Designing a minibinder against NAD(+) kinase

The surface that the binder covered on NAD(+) kinase from a Marinimicrobia bacterium ran along the target's C-terminal strand and extended onto a neighbouring strand, nearby loops and two helices. The 88-residue binder laid its first two strands on either side of that terminal strand, with its first helix close by.

Target sequence: MNKLTSFGIWANTDKPSFWKVLPDIVSWAKNKSIDLYITTRIESKLNHNDLDYQLIKSADDFVKLDFILTLGGDGTILSLARAVGDRGTPILGIHLGELGFLAEVVLEDMFTRLDEVVGGDYNIQKRMVINVL

Starting binder sequence: GSIEVRYLVQLNFGGTNPRLITVNAKIPEDLDEEEKKEKIKEIVRKIVEFLESKGIKLSKKFRKELKESLKKNPKRFNYPIEPEEEEQ

The two are predicted to dock like this:
Amino acid sequence: MNKLTSFGIWANTDKPSFWKVLPDIVSWAKNKSIDLYITTRIESKLNHNDLDYQLIKSADDFVKLDFILTLGGDGTILSLARAVGDRGTPILGIHLGELGFLAEVVLEDMFTRLDEVVGGDYNIQKRMVINVL
Amino acid sequence: GSIEVRYLVQLNFGGTNPRLITVNAKIPEDLDEEEKKEKIKEIVRKIVEFLESKGIKLSKKFRKELKESLKKNPKRFNYPIEPEEEEQ
Repeated sequence: MNKLTSFGIWANTDKPSFWKVLPDIVSWAKNKSIDLYITTRIESKLNHNDLDYQLIKSADDFVKLDFILTLGGDGTILSLARAVGDRGTPILGIHLGELGFLAEVVLEDMFTRLDEVVGGDYNIQKRMVINVL
Repeated sequence: GSIEVRYLVQLNFGGTNPRLITVNAKIPEDLDEEEKKEKIKEIVRKIVEFLESKGIKLSKKFRKELKESLKKNPKRFNYPIEPEEEEQ
């Protein structure tokens, strides 16, 4: 069993459902002894809280992460893919109520899938997205 | 038109580990049928030339399915490439 040590959150901060679930994600990570990283954009919008997290300060920090959890939709995933660039950091996409082509996991299943990631029960899928403008 | 490409590595569940190509294209709605046909041919040619320049082996089935997808829904074409063993 590969032990996960860290993951990041990249999210559509305009979605109330993200903010509602964020404390549960922090608790889950703590219970698994996994370091959780959030973007400075997420941090800047937090109210007074005692959530346990570290910061993604630049795109170079992505290489420290075992994966990045996205909460949003296909647009959220595509913006992250642009920021990750050639670094190869895997992405787990959670959609927040809209059917996604790239974000295939519903929020209700998120912790089940996260437990599967910890247990090594996942595959790596490579995707080339070609936009003809 | 130009081609913009993004590469994405995803965690996935419950399946094989395929490589996927996703194509998004915009075809002007004001074109007549002959103009749309020519635009689709141009788009297919550009995509095929790009993929072949990257060493990707394309089947006749790929070209046919891409062309048909662009006629119906140019924003959603998702084609699996045959799985390959990764050495990394």

Every structure and binding effect described here was a computed estimate, and none was measured. Each mutant was made from the working design, meaning the best binder up to that point, and was compared with it.

1. The I3V and V5I mutant was predicted to underperform the working design by a wide margin. Both replacements lay in the binder's first strand. V3, like I3, only grazed target I130, N131 and V132, while I5 kept valine's packing against target M128 and added I130. Binder E4 also gained a salt bridge to target R82. These gains did not explain the loss, and neither replacement could be blamed separately.

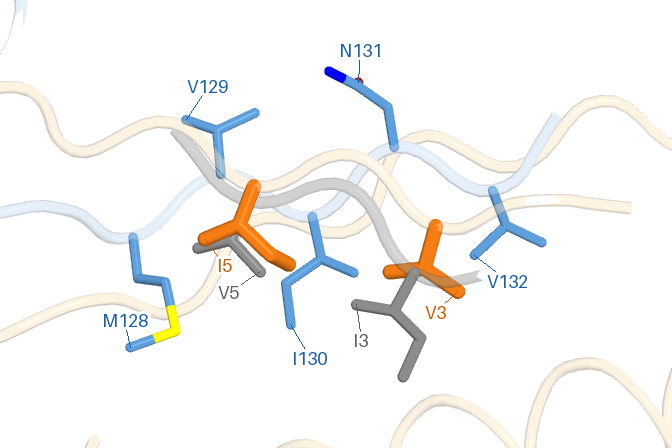
Binder replacements I3V and V5I beside target M128 to V132, with old side chains in gray, new ones in orange and target residues in blue. The close-ups each come from a single predicted structure, whose polar contacts are dashed; a bond that most other predictions lack is treated as absent in the text.

2. Set against the working design, Q10S was a weaker binder in the prediction. Q10, in the first strand, had hydrogen-bonded to target R127 and the backbone of target L102. Serine kept only the backbone pairing with target Q125. It is polar too, but was presumably too short to reach glutamine's other partners.

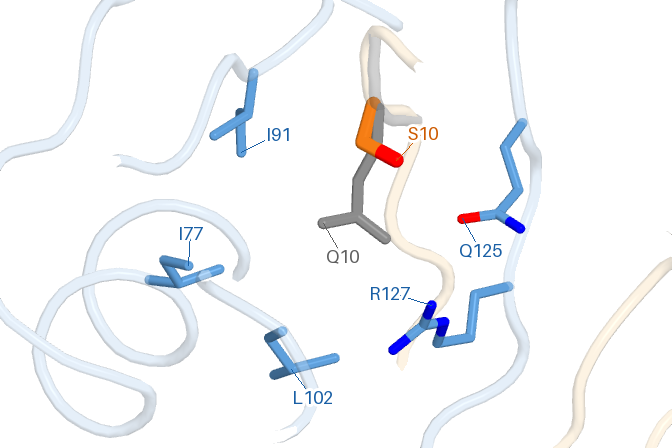
Q10S among target I77, I91, L102, Q125 and R127.

3. The modelled interface of the S2V and I3T mutant was likely worse than that of the working design. In the binder's N-terminal loop, V2 traded serine's backbone hydrogen bond with target L133 for packing against target I130. T3 gained a backbone bond with target N131 and packed against L133. The end of the strand had rearranged, but the cost could not be assigned to either replacement.

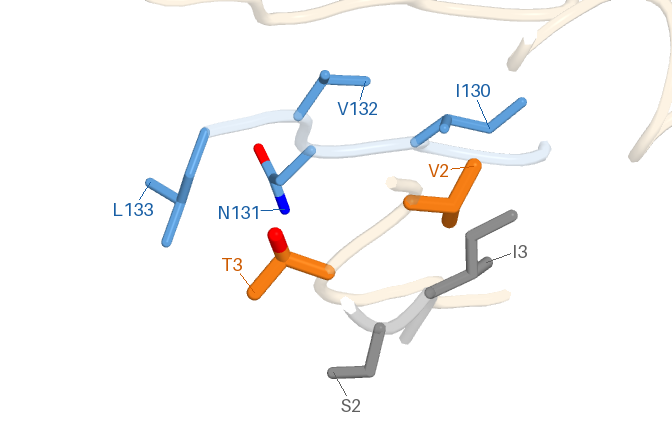
S2V and I3T beside target I130, N131, V132 and L133.

4. Together, L11I and L20I were predicted to be roughly affinity-neutral. In the first strand, I11 kept leucine's packing against target F67, P90, L92 and Y122 but lost V117. In the second, I20 lost its packing against target Q125 and R127 and its backbone bonds with K126 and M128. New contacts elsewhere, including binder F13 against target V105, may have compensated. The pair was not kept.

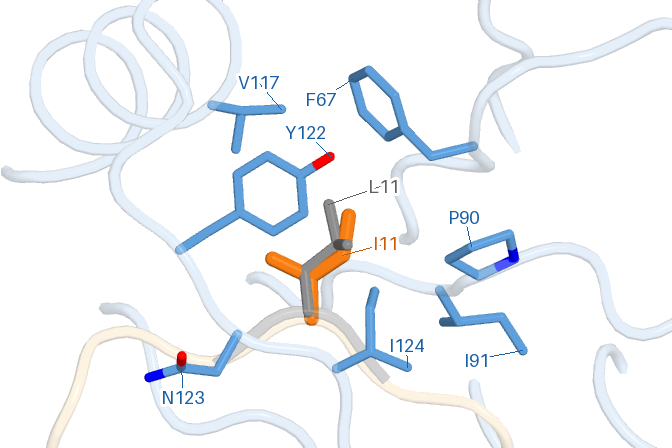
L11I among target F67, P90, I91, V117 and Y122.

5. Under S2K and N17S, the predicted affinity moved downward. Both replacements were in binder loops. K2 retained the backbone bond with target L133, and S17 hydrogen-bonded to target Q125, which asparagine had only brushed. However, binder L20 lost contacts with target Q125 and K126, and binder N78 lost its hydrogen bond to target R127. Those indirect losses may have outweighed the new bond.

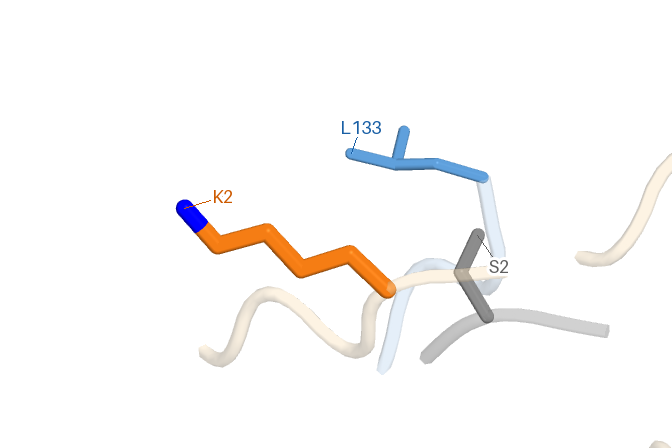
S2K beside target L133.

6. With T16S in place, the modelled binder plausibly bound the target about as well as before. Neither threonine nor serine made a lasting target contact from this loop position, so removing a methyl group presumably mattered little. T16 was retained.

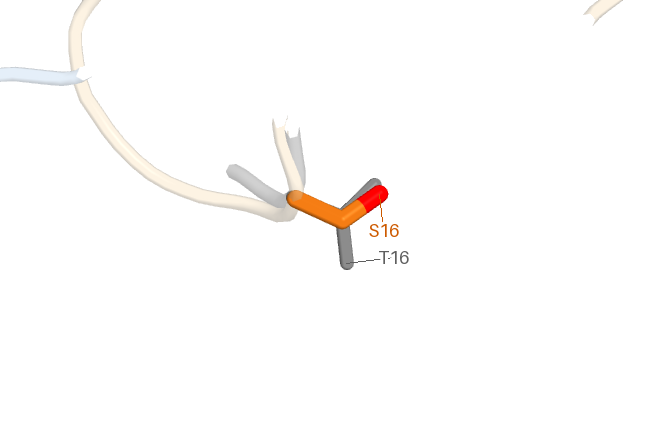
T16S, with no target residue near enough to be drawn.

7. The I3A mutant's predicted binding fell far short of the working design's. I3 had only skimmed target I130, N131 and V132, yet with alanine the complex could not be modelled reliably, so its contacts were uncertain. Isoleucine favors strand conformations and may have supported the binder's own structure, though its sparse target contacts offered no explanation.

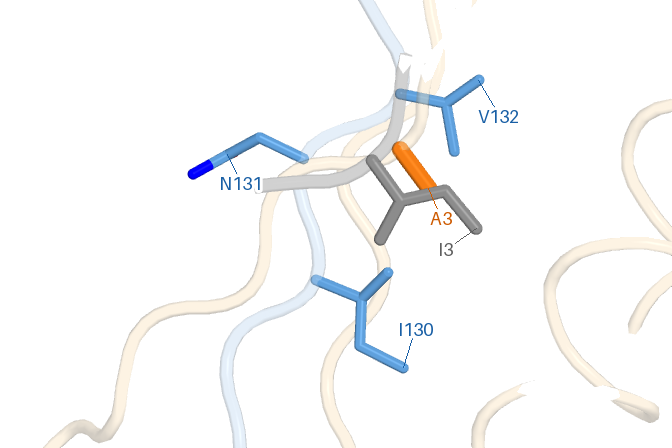
I3A, overlaid on the earlier design's pose, beside target I130, N131 and V132.

8. Compared with the working design, Y7N was predicted to be a stronger binder. Tyrosine in the first strand had packed against target M128, whereas asparagine lay only lightly against target A81, R127 and M128. The contacts did not account for the gain, although a bulky ring may have fitted awkwardly between the paired strands. Y7N was carried into the working design.

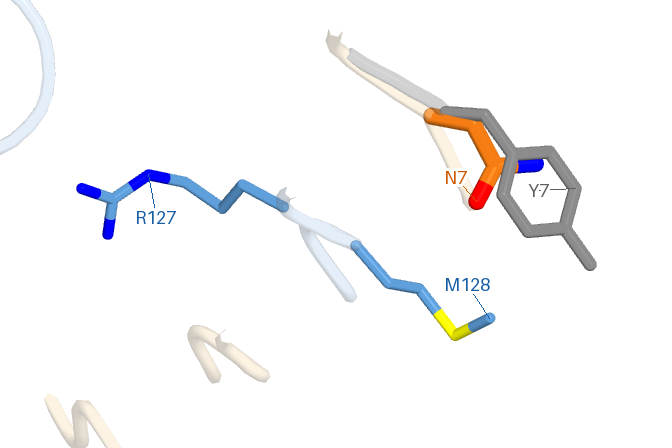
Y7N beside target R127 and M128.

9. The interface computed for F13E with I47L was likely far worse than the working design's. F13, in the loop after the first strand, had packed against target L92, R113, E116, V117 and Y122. Glutamate lost all of this and made just a backbone hydrogen bond to target N123. L47, in the first helix, still packed against target I130 and V132. Replacing a well-packed ring with a charged group was the likelier cause, although F13E was not tested alone.

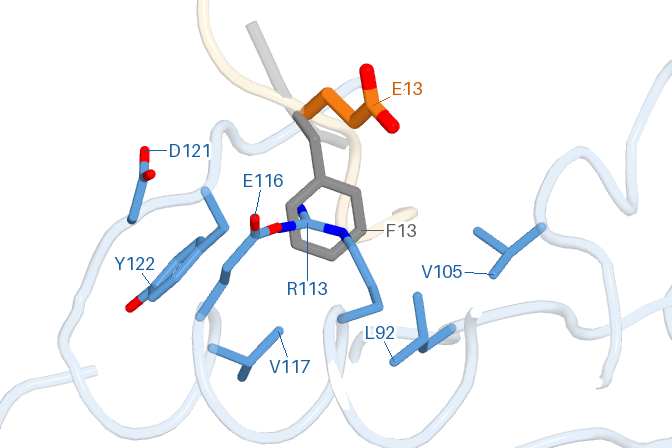
F13E among target L92, V105, R113, E116, V117 and Y122.

10. Q10S, now in the design carrying N7, was predicted to reduce affinity. Serine again kept the backbone pairing with target Q125 and lost the hydrogen bonds to target L102 and R127. As in mutant 2, binder L8 also lost its packing against target A81. The repeat supported the inference that this position needed glutamine's reach.

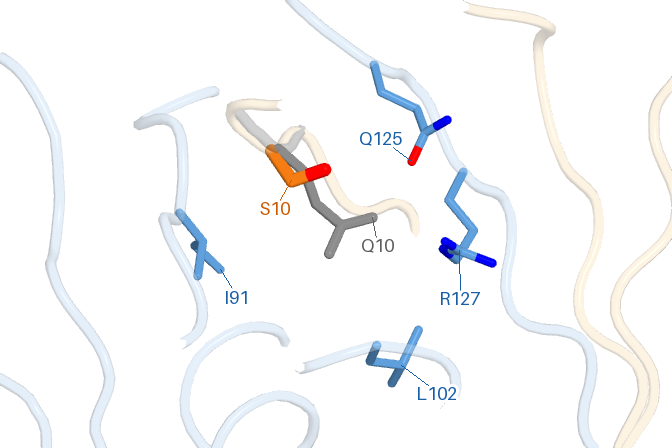
Q10S among target I91, L102, Q125 and R127.

11. Under E4D, the predicted affinity hardly moved. Both acids held target N131 through a backbone hydrogen bond from the first strand, and such a bond need not depend on side-chain length. Farther away, binder N17 and P18 gained backbone bonds to target Q125 and K126, while binder R19 lost its packing against K126. E4 was retained.

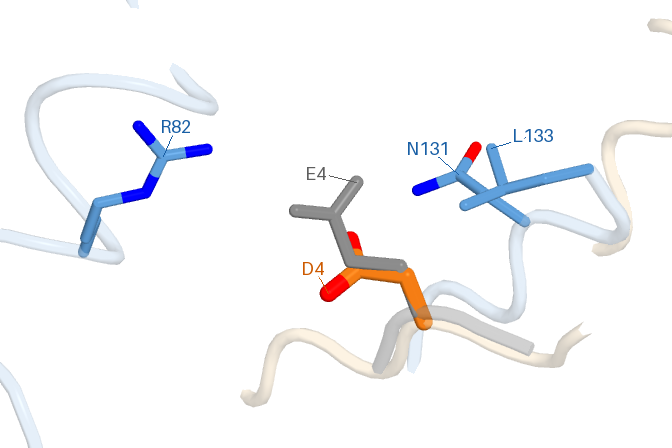
E4D near target R82, N131 and L133.

12. With I21A in place, the binder plausibly bound less well, according to the prediction. Isoleucine and alanine alike made only marginal contact with target M128 and I130 from the second strand, so the interface did not explain the decline. As at position 3, a branched hydrophobic side chain may have helped hold the binder's strand in shape.

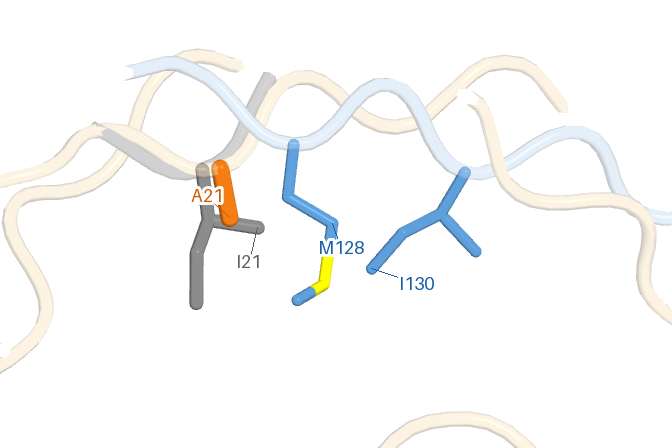
I21A beside target M128 and I130.

13. The R6E and L20I mutant was predicted to outperform the working design. R6, in the first strand, had put a positive charge close to target R82. Glutamate instead packed against R82, formed a salt bridge with it and hydrogen-bonded to target N131, while keeping the backbone bond with target V129. I20 preserved leucine's contacts with target Q125 to M128. Turning repulsion into attraction was the more probable source of the gain, though R6E was not isolated. Both replacements entered the working design.

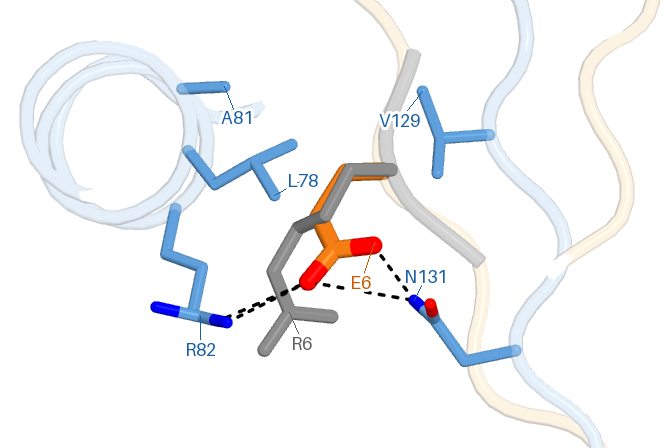
R6E among target L78, A81, R82, V129 and N131.

14. Set against the working design, V23W was a much weaker binder in the prediction. Valine in the second strand had scarcely reached target I130, whereas tryptophan packed against it, and binder I21 gained contact with I130 too. The added contacts left the loss unexplained. One possibility was that the large ring crowded the binder's own core.

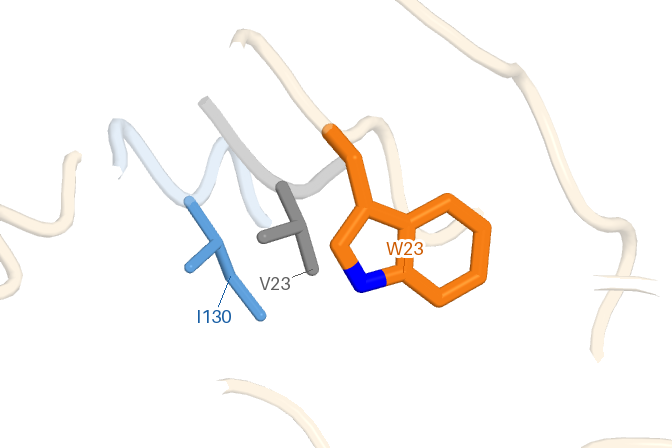
V23W beside target I130.

15. The interface predicted for V9P with N24I was likely on a par with the working design's. P9, in the first strand, kept valine's packing against target G88 and P90 and its backbone bond with I91. Proline has no amide hydrogen, so that bond presumably used its carbonyl. I24, in the second strand, lost asparagine's hydrogen bond and packing with target N131 but kept the backbone bonds with I130 and V132. The preserved strand pairing may explain the tolerance. Neither replacement was kept.

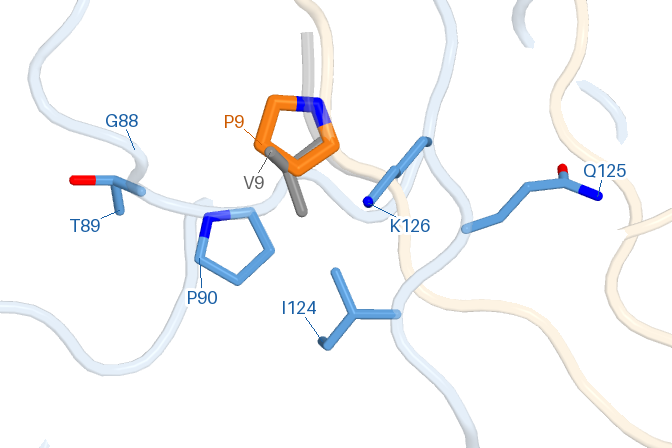
V9P near target G88, T89, P90 and I124 to K126.

16. S2K together with N24I was computed to be about affinity-neutral. K2 kept the backbone bond with target L133. I24 again gave up target N131 and retained its backbone bonds, this time also packing against target F101, while binder T22 lost its packing against F101 and V129. Gains and losses may have balanced, and the pair was not kept. The result hinted that S2K alone had not caused the decline in mutant 5.

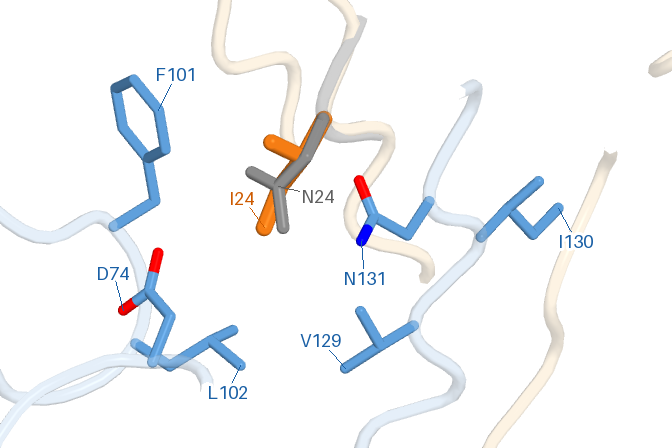
N24I, with the old binder overlaid on the new pose, near target F101, L102, V129, I130 and N131.

17. Under I3D, the predicted affinity went down. Aspartate lay loosely beside target N131, V132 and L133, no longer brushing I130. Binder S2 lost its backbone bond with L133, and binder I47 lost its packing against I130. Every mutant that changed I3 had fared worse, two of them with no other replacement, suggesting that its hydrophobic bulk and shape helped organize this end of the interface.

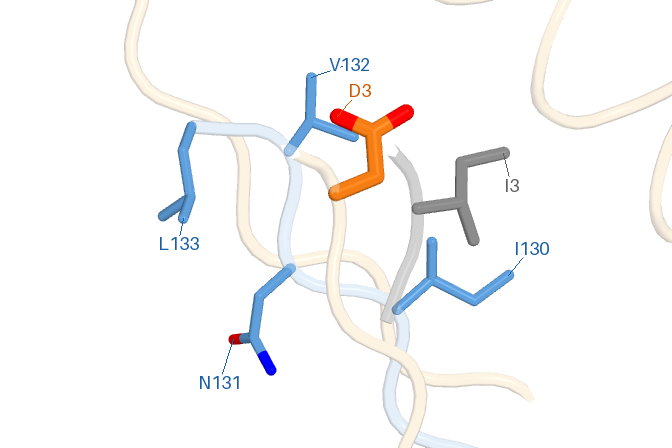
I3D beside target I130, N131, V132 and L133.

18. With E6D and I20K in place, the modelled binder plausibly bound far worse. D6 kept all of glutamate's contacts, including the salt bridge with target R82. K20 also kept its predecessor's packing and backbone bonds, but brought a positive charge close to target R127. That repulsion was the most evident liability, although a cost from the shorter acid could not be excluded. The working design stayed unchanged.

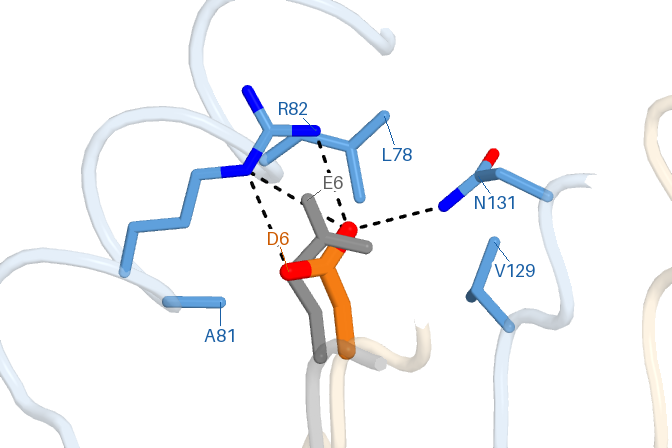
E6D among target L78, A81, R82, V129 and N131.

The best design overall was mutant 13, which carried R6E, Y7N and L20I. It was predicted to bind far better than the starting design, and its interface was modelled with confidence.

Final binder sequence: GSIEVENLVQLNFGGTNPRIITVNAKIPEDLDEEEKKEKIKEIVRKIVEFLESKGIKLSKKFRKELKESLKKNPKRFNYPIEPEEEEQ

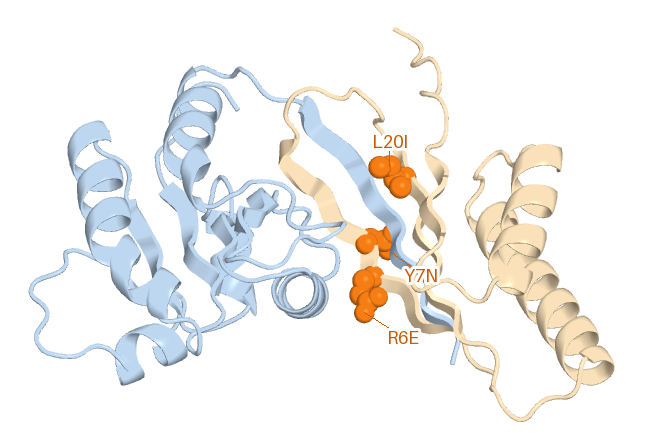
The whole final complex, with the target in pale blue, the binder in pale orange and the side chains that differ from the start as orange spheres.

For this target, the predictions favored a binder whose first two strands paired through their backbones with the stretch from target N123 to L133. Hydrophobic side chains accompanied that pairing: binder L8 against target I77, A81 and L102, binder L11 against target F67, P90, L92 and Y122, and binder I43 and I47 against target V132. Of these, L8 and I43 were never varied. The aromatic ring of binder F13 appeared to suit the patch around target L92, V117 and Y122.

Among the polar positions, the predictions favored glutamine at binder position 10, long enough to reach target L102 and R127, and glutamate at position 6, opposite target R82. They preferred asparagine to tyrosine at position 7, and accepted leucine or isoleucine at position 20. Positions 4 and 16 tolerated conservative replacements, as did 9 and 24 less conservative ones in the combinations tried.

The predictions argued against placing positive charges near target R82 or R127, putting an acid in place of binder F13, and introducing tryptophan at position 23. They also favored keeping binder I3 and I21, even though those side chains made little contact with the target.